Engineer: The target is the thioredoxin-like protein YdfQ from Bacillaceae, and the binder is a nanobody.

Target sequence: MREFKQLTSIAMVKNFVQSHSLTFLFISRPDCSVCHGLFPQVQALMSHYPEIKPGHINADQVPETAGEFSVFTVPVLLLFVEGKEYLREARIVHLQLLDEKVGRIYKNVAG

Starting design: QVQLQESGGGLVQAGGSLRLSCTTSGFKRRIPIMSWFRQAPGEEREFVGEIDVIFDTTRYADSVKGRFTISRDNAKNTFYLQMNSLKTEDTAVYYCARRRFLRFVTDGNENYDPWGQGTQVTVSS

This is the structural model for those sequences.
């Protein structure tokens, strides 16, 4: 079970994405029941990828997220490689497909 | 100490071919995007092309499209610039550079870090 870094300001988000080669962002809102069900499954999935630095954003707390990452609804899952967005999943997330996509990127970068 | 080292430059006649290498060292992970630039005397550096190894895509400046090809060899930690149908206008120092995405820099943008030291290509008529 991977602990996600809580990113509580746009400055923290910017630093997080820029400071690590592989970063994964889980973007949610407190009143999103789909997000609550999905998050622990994503935490379990991220344990397969120890070189990915995972972070969590509460979009109500960090409203700049909408403009910065083009986030219009939640949940949104993003994977960055050296600051560039390579993966975006939103709304309906298929965990097996997510695992396959993350795994392909991970192999090309970490392995 | 991360480093990029170009090699393979030299003197070649117009119409000829040359392959440049960009060897990477000291990086913890594979470089996802590598770009090539060139600089003729008295001119600014000019974009030549780049490869994104995650999307498996390449792009090129119009002046070299169809003549230059970028590729890689992951086992050798090396990127290549194959230059065909060379023209005297291709004479320049050629550099490879790792592209960085500085999405949130507030004081200045460095989209490329590190740079190689460069290798001279001279195309004679």
């Amino acid at each position: 079970m991977r602990e996600f870094k809580q990113l509580t300001s746009i400055a923290m988000v910017k630093n997080f994405v820029q400071s690590h080669s592989l970063t994964f962002l889980f973007i949610s809102r407190p009143d999103c029941s789909v997000c609550h069900g999905l998050f622990p499954q994503v935490q379990a999935l991220m344990s397969h990828y120890p070189e990915i630095k995972p972070g969590h954003i509460n979009a109500d707390q960090v409203p700049e997220t909408a403009g910065e990452f083009s986030v219009f609804t939640v949940p949104v899952l993003l994977l960055f490689v050296e600051g560039k967005e390579y993966l975006r999943e939103a709304r309906i997330v298929h965990l097996q497909l997510l695992d396959e996509k993350v795994g392909r990127i991970y192999k090309n970068v970490a392995g | 100490q991360v480093q990029l080292q170009e090699s393979g430059g030299g003197l070649v006649q117009a119409g000829g071919s040359l392959r440049l290498s960009c060897t990477t060292s000291g990086f913890k992970r594979r470089i996802p995007i590598m770009s090539w630039f060139r600089q003729a005397p008295g001119e600014e550096r000019e974009f030549v092309g780049e490869i994104d190894v995650i999307f498996d895509t390449t792009r090129y400046a119009d002046s070299v499209k169809g003549r230059f090809t970028i590729s890689r060899d992951n086992a050798k930690n090396t990127f290549y610039l194959q230059m065909n149908s060379l023209k005297t206008e291709d004479t320049a120092v050629y550099y490879c550079a790792r592209r960085r995405f500085l999405r949130f820099v507030t004081d200045g943008n460095e989209n490329y870090d590190p740079w190689g030291q460069g290798t001279q290509v001279t195309v004679s008529s």

How does this design sit on the target?

Analyst: All structures and binding changes here are computed predictions, not measurements. Numbering is sequential along each chain, with no antibody scheme.

In the binder's CDR1, R29 forms a salt bridge with target E51, R30 hydrogen-bonds to the backbone of target K107 and V109, and P32 rests against target V81 and E82. In CDR2, D52, I54 and F55 gather around target Y86, with D52 also pairing with target K84. In CDR3, F101 lies over target G83 and K84, while R103 and F104 reach toward the target helices carrying K14, V17, E68 and F69.

Engineer: What does R98Y in CDR3 do?

Analyst: Predicted affinity stays about the same. The arginine only grazes target E82 and the tyrosine finds no lasting partner, so there seems little to lose here. Some contacts elsewhere disappear, including the binder's D52 salt bridge, without evident cost. The start remains the current lead.

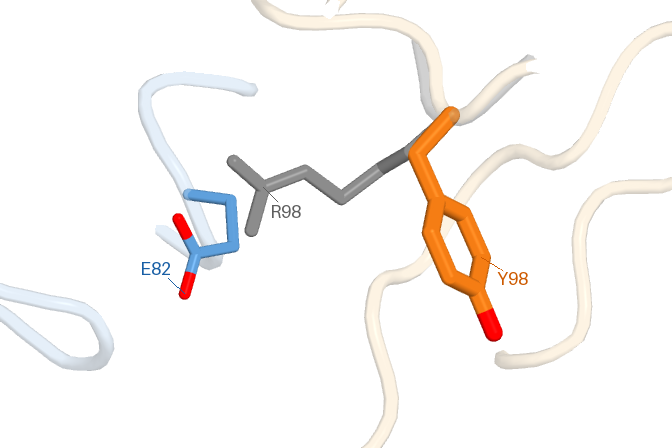
R98Y beside target E82, with the old side chain in gray, the new one in orange and the target in blue. Each close-up shows one of several predicted models, with close polar atoms joined by dashes; the text goes by what most predictions agree on, which may be fewer bonds.

Engineer: And R103F, further along that loop?

Analyst: It ranks about level with the start and is not kept. Arginine hydrogen-bonds to the backbone of target E68 and touches F80 and G83, whereas phenylalanine lies against target K14, V17, Q18 and F69. The binder's R30 loses its hydrogen bonds and F104 leaves target V17, so gains and losses may cancel.

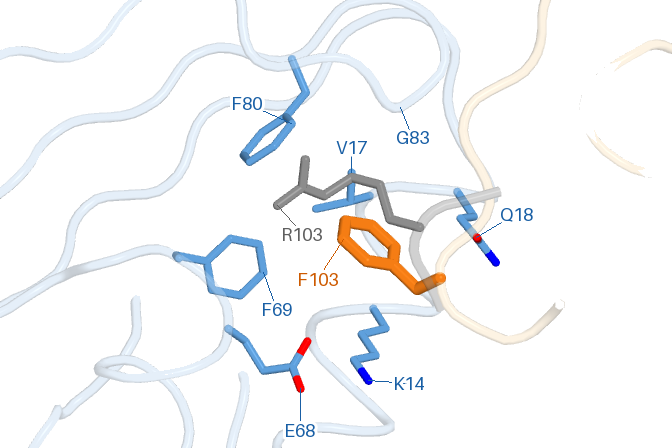
R103F among target K14, V17, Q18, E68, F69, F80 and G83.

Engineer: How does R98K fare?

Analyst: This variant is expected to be a stronger binder and becomes the current lead. Lysine forms a salt bridge with target E82, which arginine only brushed. Both are positive, so the gain probably comes from better placement of the charge.

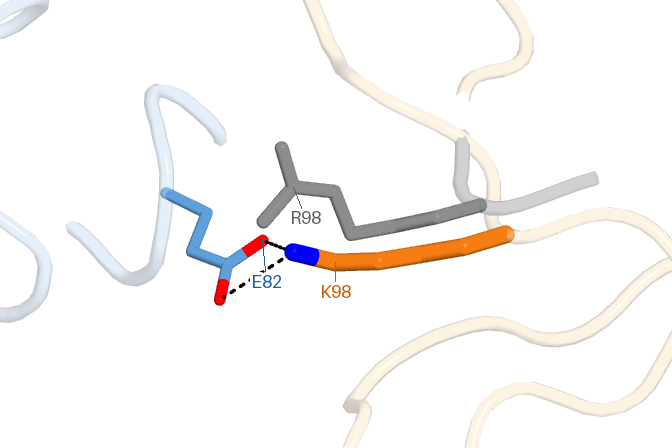
R98K beside target E82.

Engineer: What about K98R+R103Y on that lead?

Analyst: Computed binding goes down. Arginine at 98 keeps the bridge to target E82 this time, which casts suspicion on 103, although that replacement is not isolated. Tyrosine spreads over target K14, V17, F69 and F80, and trades a hydrogen bond with target Q18 for one with the G83 backbone. The extra packing may not repay the loss of positive charge near target E68.

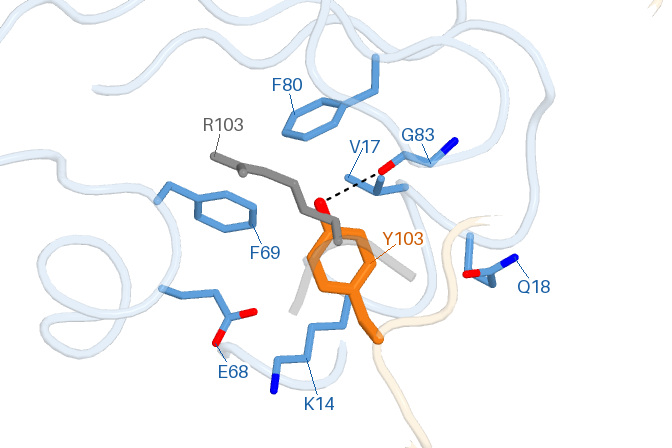
R103Y near target K14, V17, E68, F69 and F80, with the old binder laid onto the new pose.

Engineer: What happens with F101L, also in CDR3?

Analyst: It ranks lower than the current lead. Phenylalanine covers target G83 and K84, while leucine shifts to E82 and K84. Glycine leaves its backbone exposed, and a flat ring plausibly fits there better than a branched side chain.

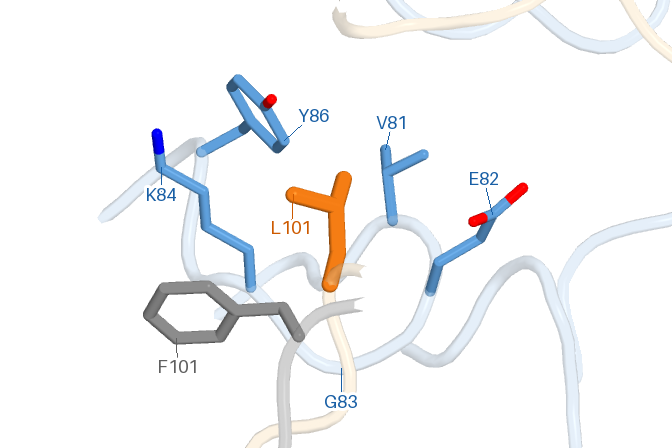
F101L beside target E82, G83 and K84.

Engineer: Turning to CDR2, what does I54W do?

Analyst: Predicted affinity decreases sharply. Isoleucine fits into a hydrophobic patch formed by target V81, Y86, I105 and V109. With tryptophan, the binder has no reliable predicted placement, so new contacts cannot be described. The large ring is probably too bulky for the space.

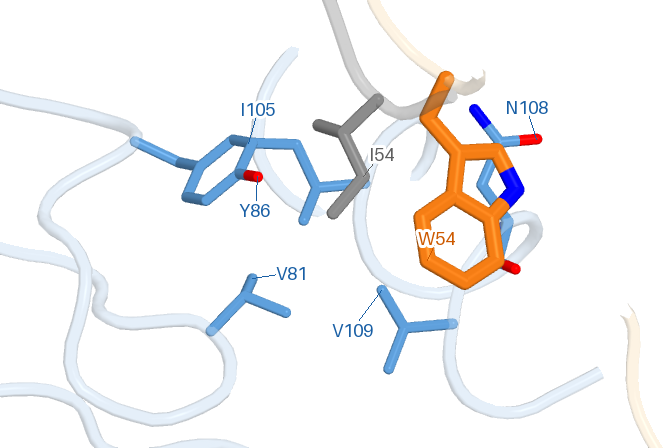
I54W with target V81, Y86, I105, N108 and V109.

Engineer: And F55L+F104N, spanning CDR2 and CDR3?

Analyst: Computed binding goes up, and both replacements join R98K in the current lead. Leucine keeps the contact that phenylalanine made with target Y86. Asparagine at 104 gives up packing against target K14, V17, E68 and F69 and finds no stable partner. Meanwhile, binder F101 moves off target K84 toward Q18, H20 and S21. These contacts do not clearly explain the gain, and neither replacement can be credited alone.

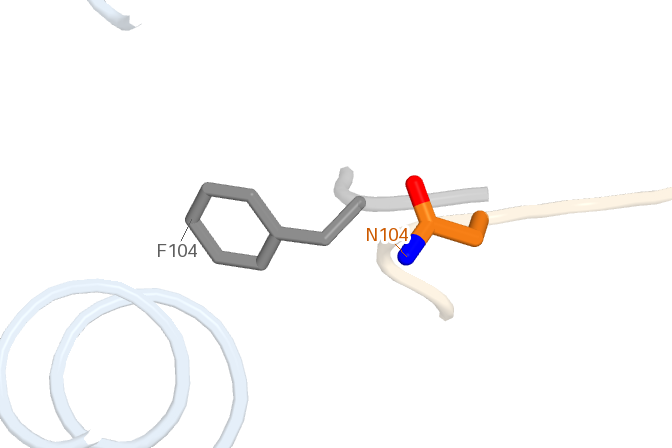
F104N, with the old binder laid onto the new pose and no target residue near enough to draw.

Engineer: How does D52Q in CDR2 compare?

Analyst: It ranks far lower. Aspartate pairs with target K84 and both touches and hydrogen-bonds to Y86, on the same strand. Glutamine is longer and neutral, and gives no trustworthy model of the complex. Its ability to form hydrogen bonds is apparently not enough.

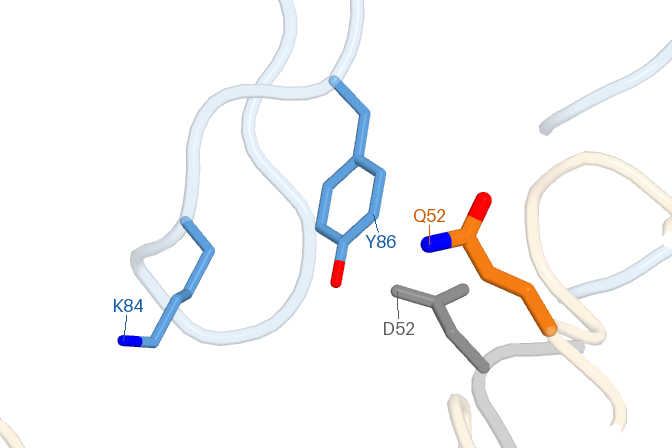
D52Q beside target K84 and Y86.

Engineer: And D52F at the same position?

Analyst: This is expected to be a much weaker binder than the current lead, again without a dependable pose. Phenylalanine can supply neither the salt bridge to target K84 nor the hydrogen bond to Y86. Since the R98Y variant loses that bridge harmlessly, aspartate's small size and hydrogen bond may matter alongside its charge.

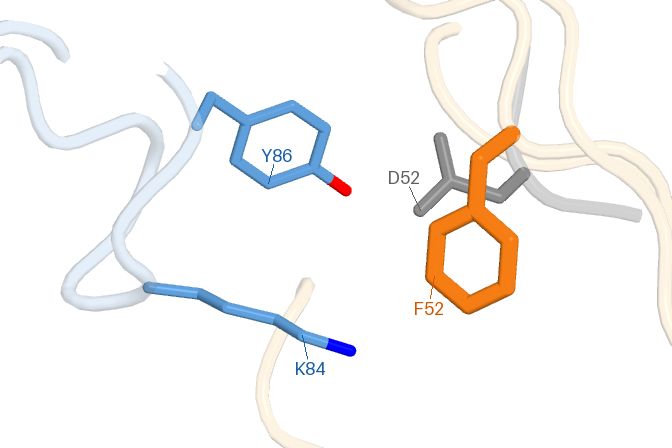
D52F beside target K84 and Y86.

Engineer: In CDR1, what comes of R29F?

Analyst: Predicted affinity increases, making this the current lead. Phenylalanine keeps arginine's contacts with target S21, E51 and V109 and adds A110. The salt bridge to target E51 passes to the binder's neighboring K28. Binder R30 also settles against target V109, and F101 shifts its packing back to target K84. The likely benefit is better cover for the nonpolar end of the target's last helix while E51 still has a partner.

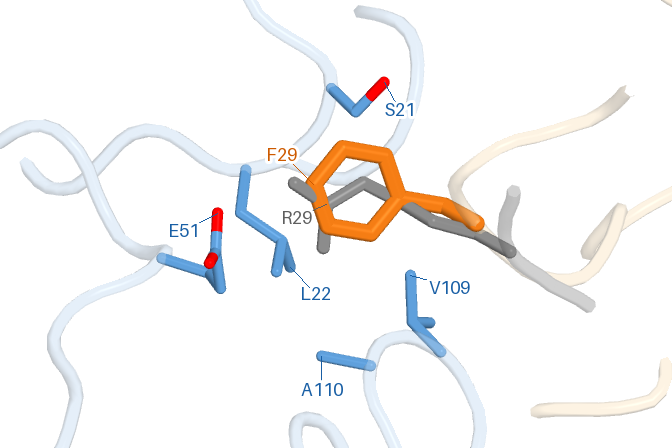
R29F among target S21, L22, E51, V109 and A110.

Engineer: What does V53Q in CDR2 do?

Analyst: Computed binding is essentially unchanged, so valine stays. It hardly reaches target N108, whereas glutamine hydrogen-bonds to that residue through both backbone and side chain. However, binder I54 loses target I105, and R30 switches a hydrogen bond from target K107 to N108. New hydrogen bonds often add little, because they replace bonds to water.

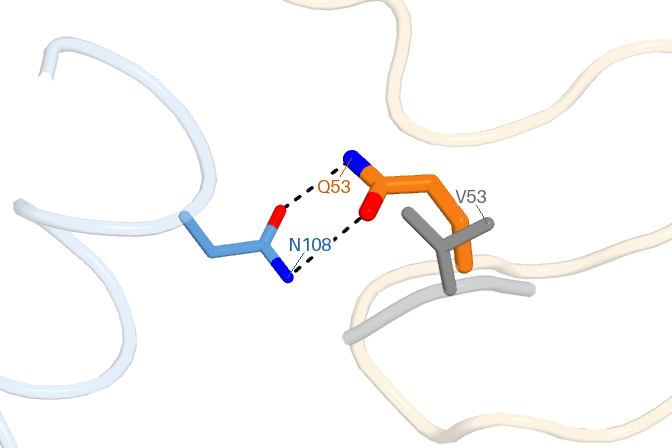
V53Q beside target N108.

Engineer: How about P32A in CDR1?

Analyst: That variant ranks far below the current lead. Proline sits against target V81 and E82, and with alanine no convincing arrangement emerges. The ring probably provides both packing and a restraint on the loop's shape.

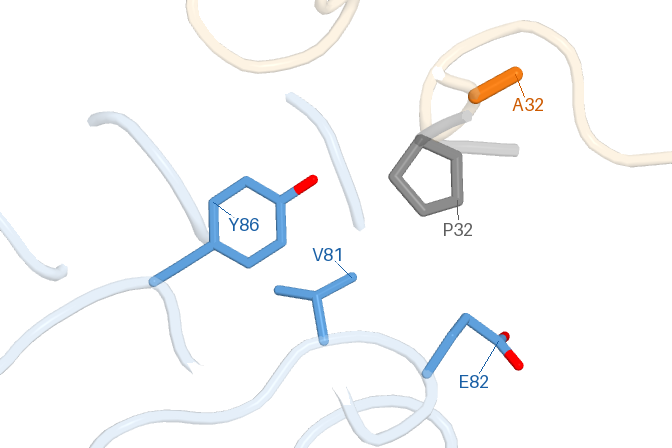
P32A with target V81, E82 and Y86.

Engineer: What is the result of K98Y+R103E in CDR3?

Analyst: Computed binding goes down steeply. Tyrosine at 98 swaps the salt bridge with target E82 for a hydrogen bond. In the current lead, R103 forms a salt bridge with target E68, hydrogen-bonds to Q18 and G83, and lies along K14, V17, F69 and F80. Glutamate retains only the K14 contact and brings a negative charge close to E68. Repulsion and lost packing are plausible causes, though the replacements' effects cannot be separated.

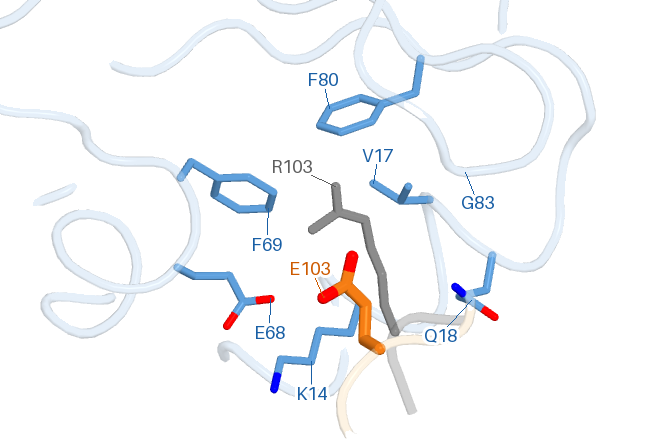
R103E among target K14, V17, Q18, E68, F69, F80 and G83.

Engineer: And R30P in CDR1?

Analyst: Predicted affinity decreases greatly. Proline still touches target V109, but the hydrogen bonds to the K107 and V109 backbone vanish, and binder I54, F101 and R103 each lose some of their packing. The R103F variant sheds those same bonds without a net penalty, so proline's constrained backbone may do further harm by distorting the loop.

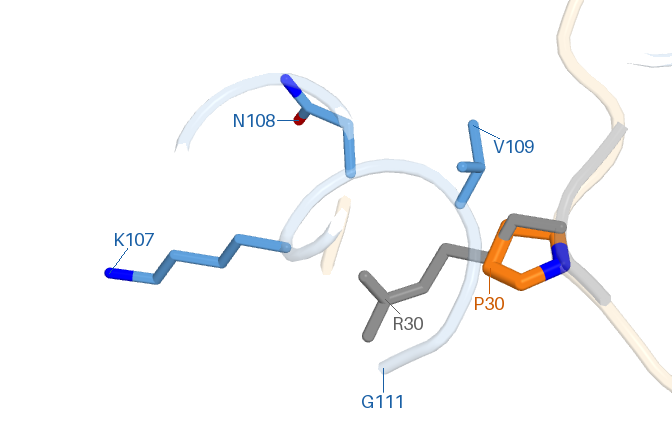
R30P beside target K107, N108, V109 and G111.

Engineer: What does K98R do by itself?

Analyst: It ranks about the same, and the current lead keeps lysine. Either side chain forms the salt bridge with target E82 in this setting. That suggests the bridge matters more than which residue supplies it, and points to R103Y as the likelier cause of the drop with K98R+R103Y.

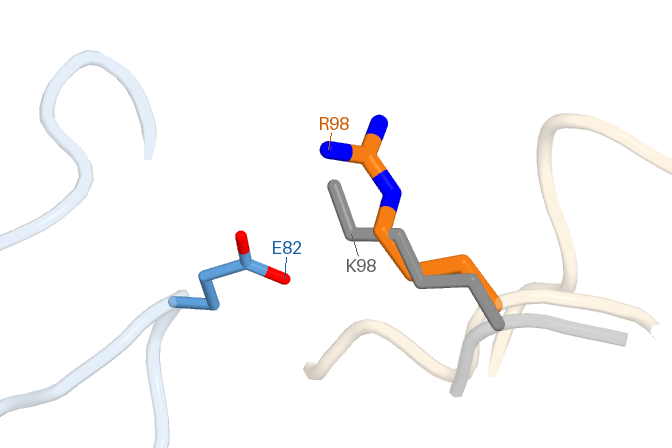
K98R beside target E82.

Engineer: How does K28V+F29S in CDR1 fare?

Analyst: It is expected to be a far weaker binder. Valine loses lysine's bridge to target E51 and makes no lasting contact. Serine hydrogen-bonds to the backbone of target V109 but gives up the ring's packing. The binder's R30 hydrogen bonds and D52 salt bridge also go, despite new packing by P32 and I33. The interface seems broadly disturbed, and either replacement could be responsible.

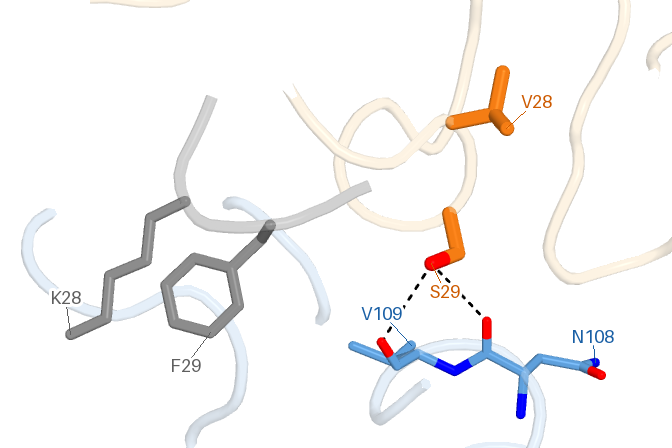
K28V+F29S near target N108 and V109, with the old binder laid onto the new pose.

Engineer: Which design ranks highest overall?

Analyst: The one carrying R29F+F55L+R98K+F104N. Its predicted affinity is far above that of the start, and its interface is modelled with confidence.

Final design: QVQLQESGGGLVQAGGSLRLSCTTSGFKFRIPIMSWFRQAPGEEREFVGEIDVILDTTRYADSVKGRFTISRDNAKNTFYLQMNSLKTEDTAVYYCAKRRFLRNVTDGNENYDPWGQGTQVTVSS

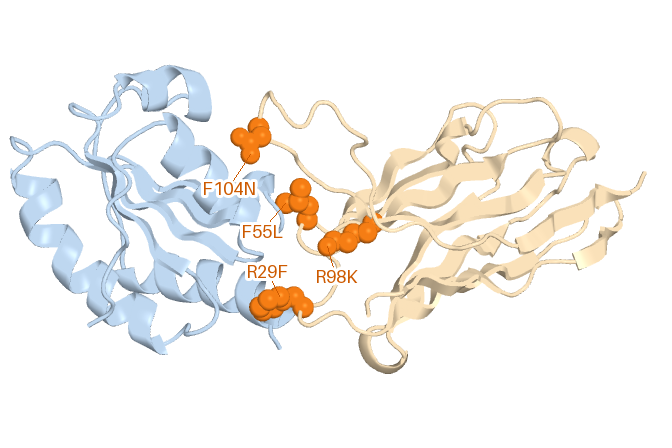
The whole final complex, with the target in pale blue, the binder in pale orange and side chains that differ from the start as orange spheres.

Engineer: What does this target want from a binder?

Analyst: In CDR1, the predictions favor an aromatic ring at 29 against target V109 and A110, with K28 pairing with target E51, R30 holding the helix end, and proline at 32. In CDR2, they favor aspartate at 52 facing target K84 and Y86, and a moderately sized hydrophobic residue such as isoleucine at 54. In CDR3, they favor a positive charge at 98 that reaches target E82, phenylalanine at 101, and arginine at 103 near target E68. Positions 55 and 104 do not need rings, at least when replaced together, and extra hydrogen bonds at 53 bring no evident gain.

They argue against great bulk at 54, glutamine or phenylalanine at 52, proline at 30 and alanine at 32. They also disfavor trimming 28 and 29 together, or giving up the positive charges at 98 and 103 that face the target's glutamates.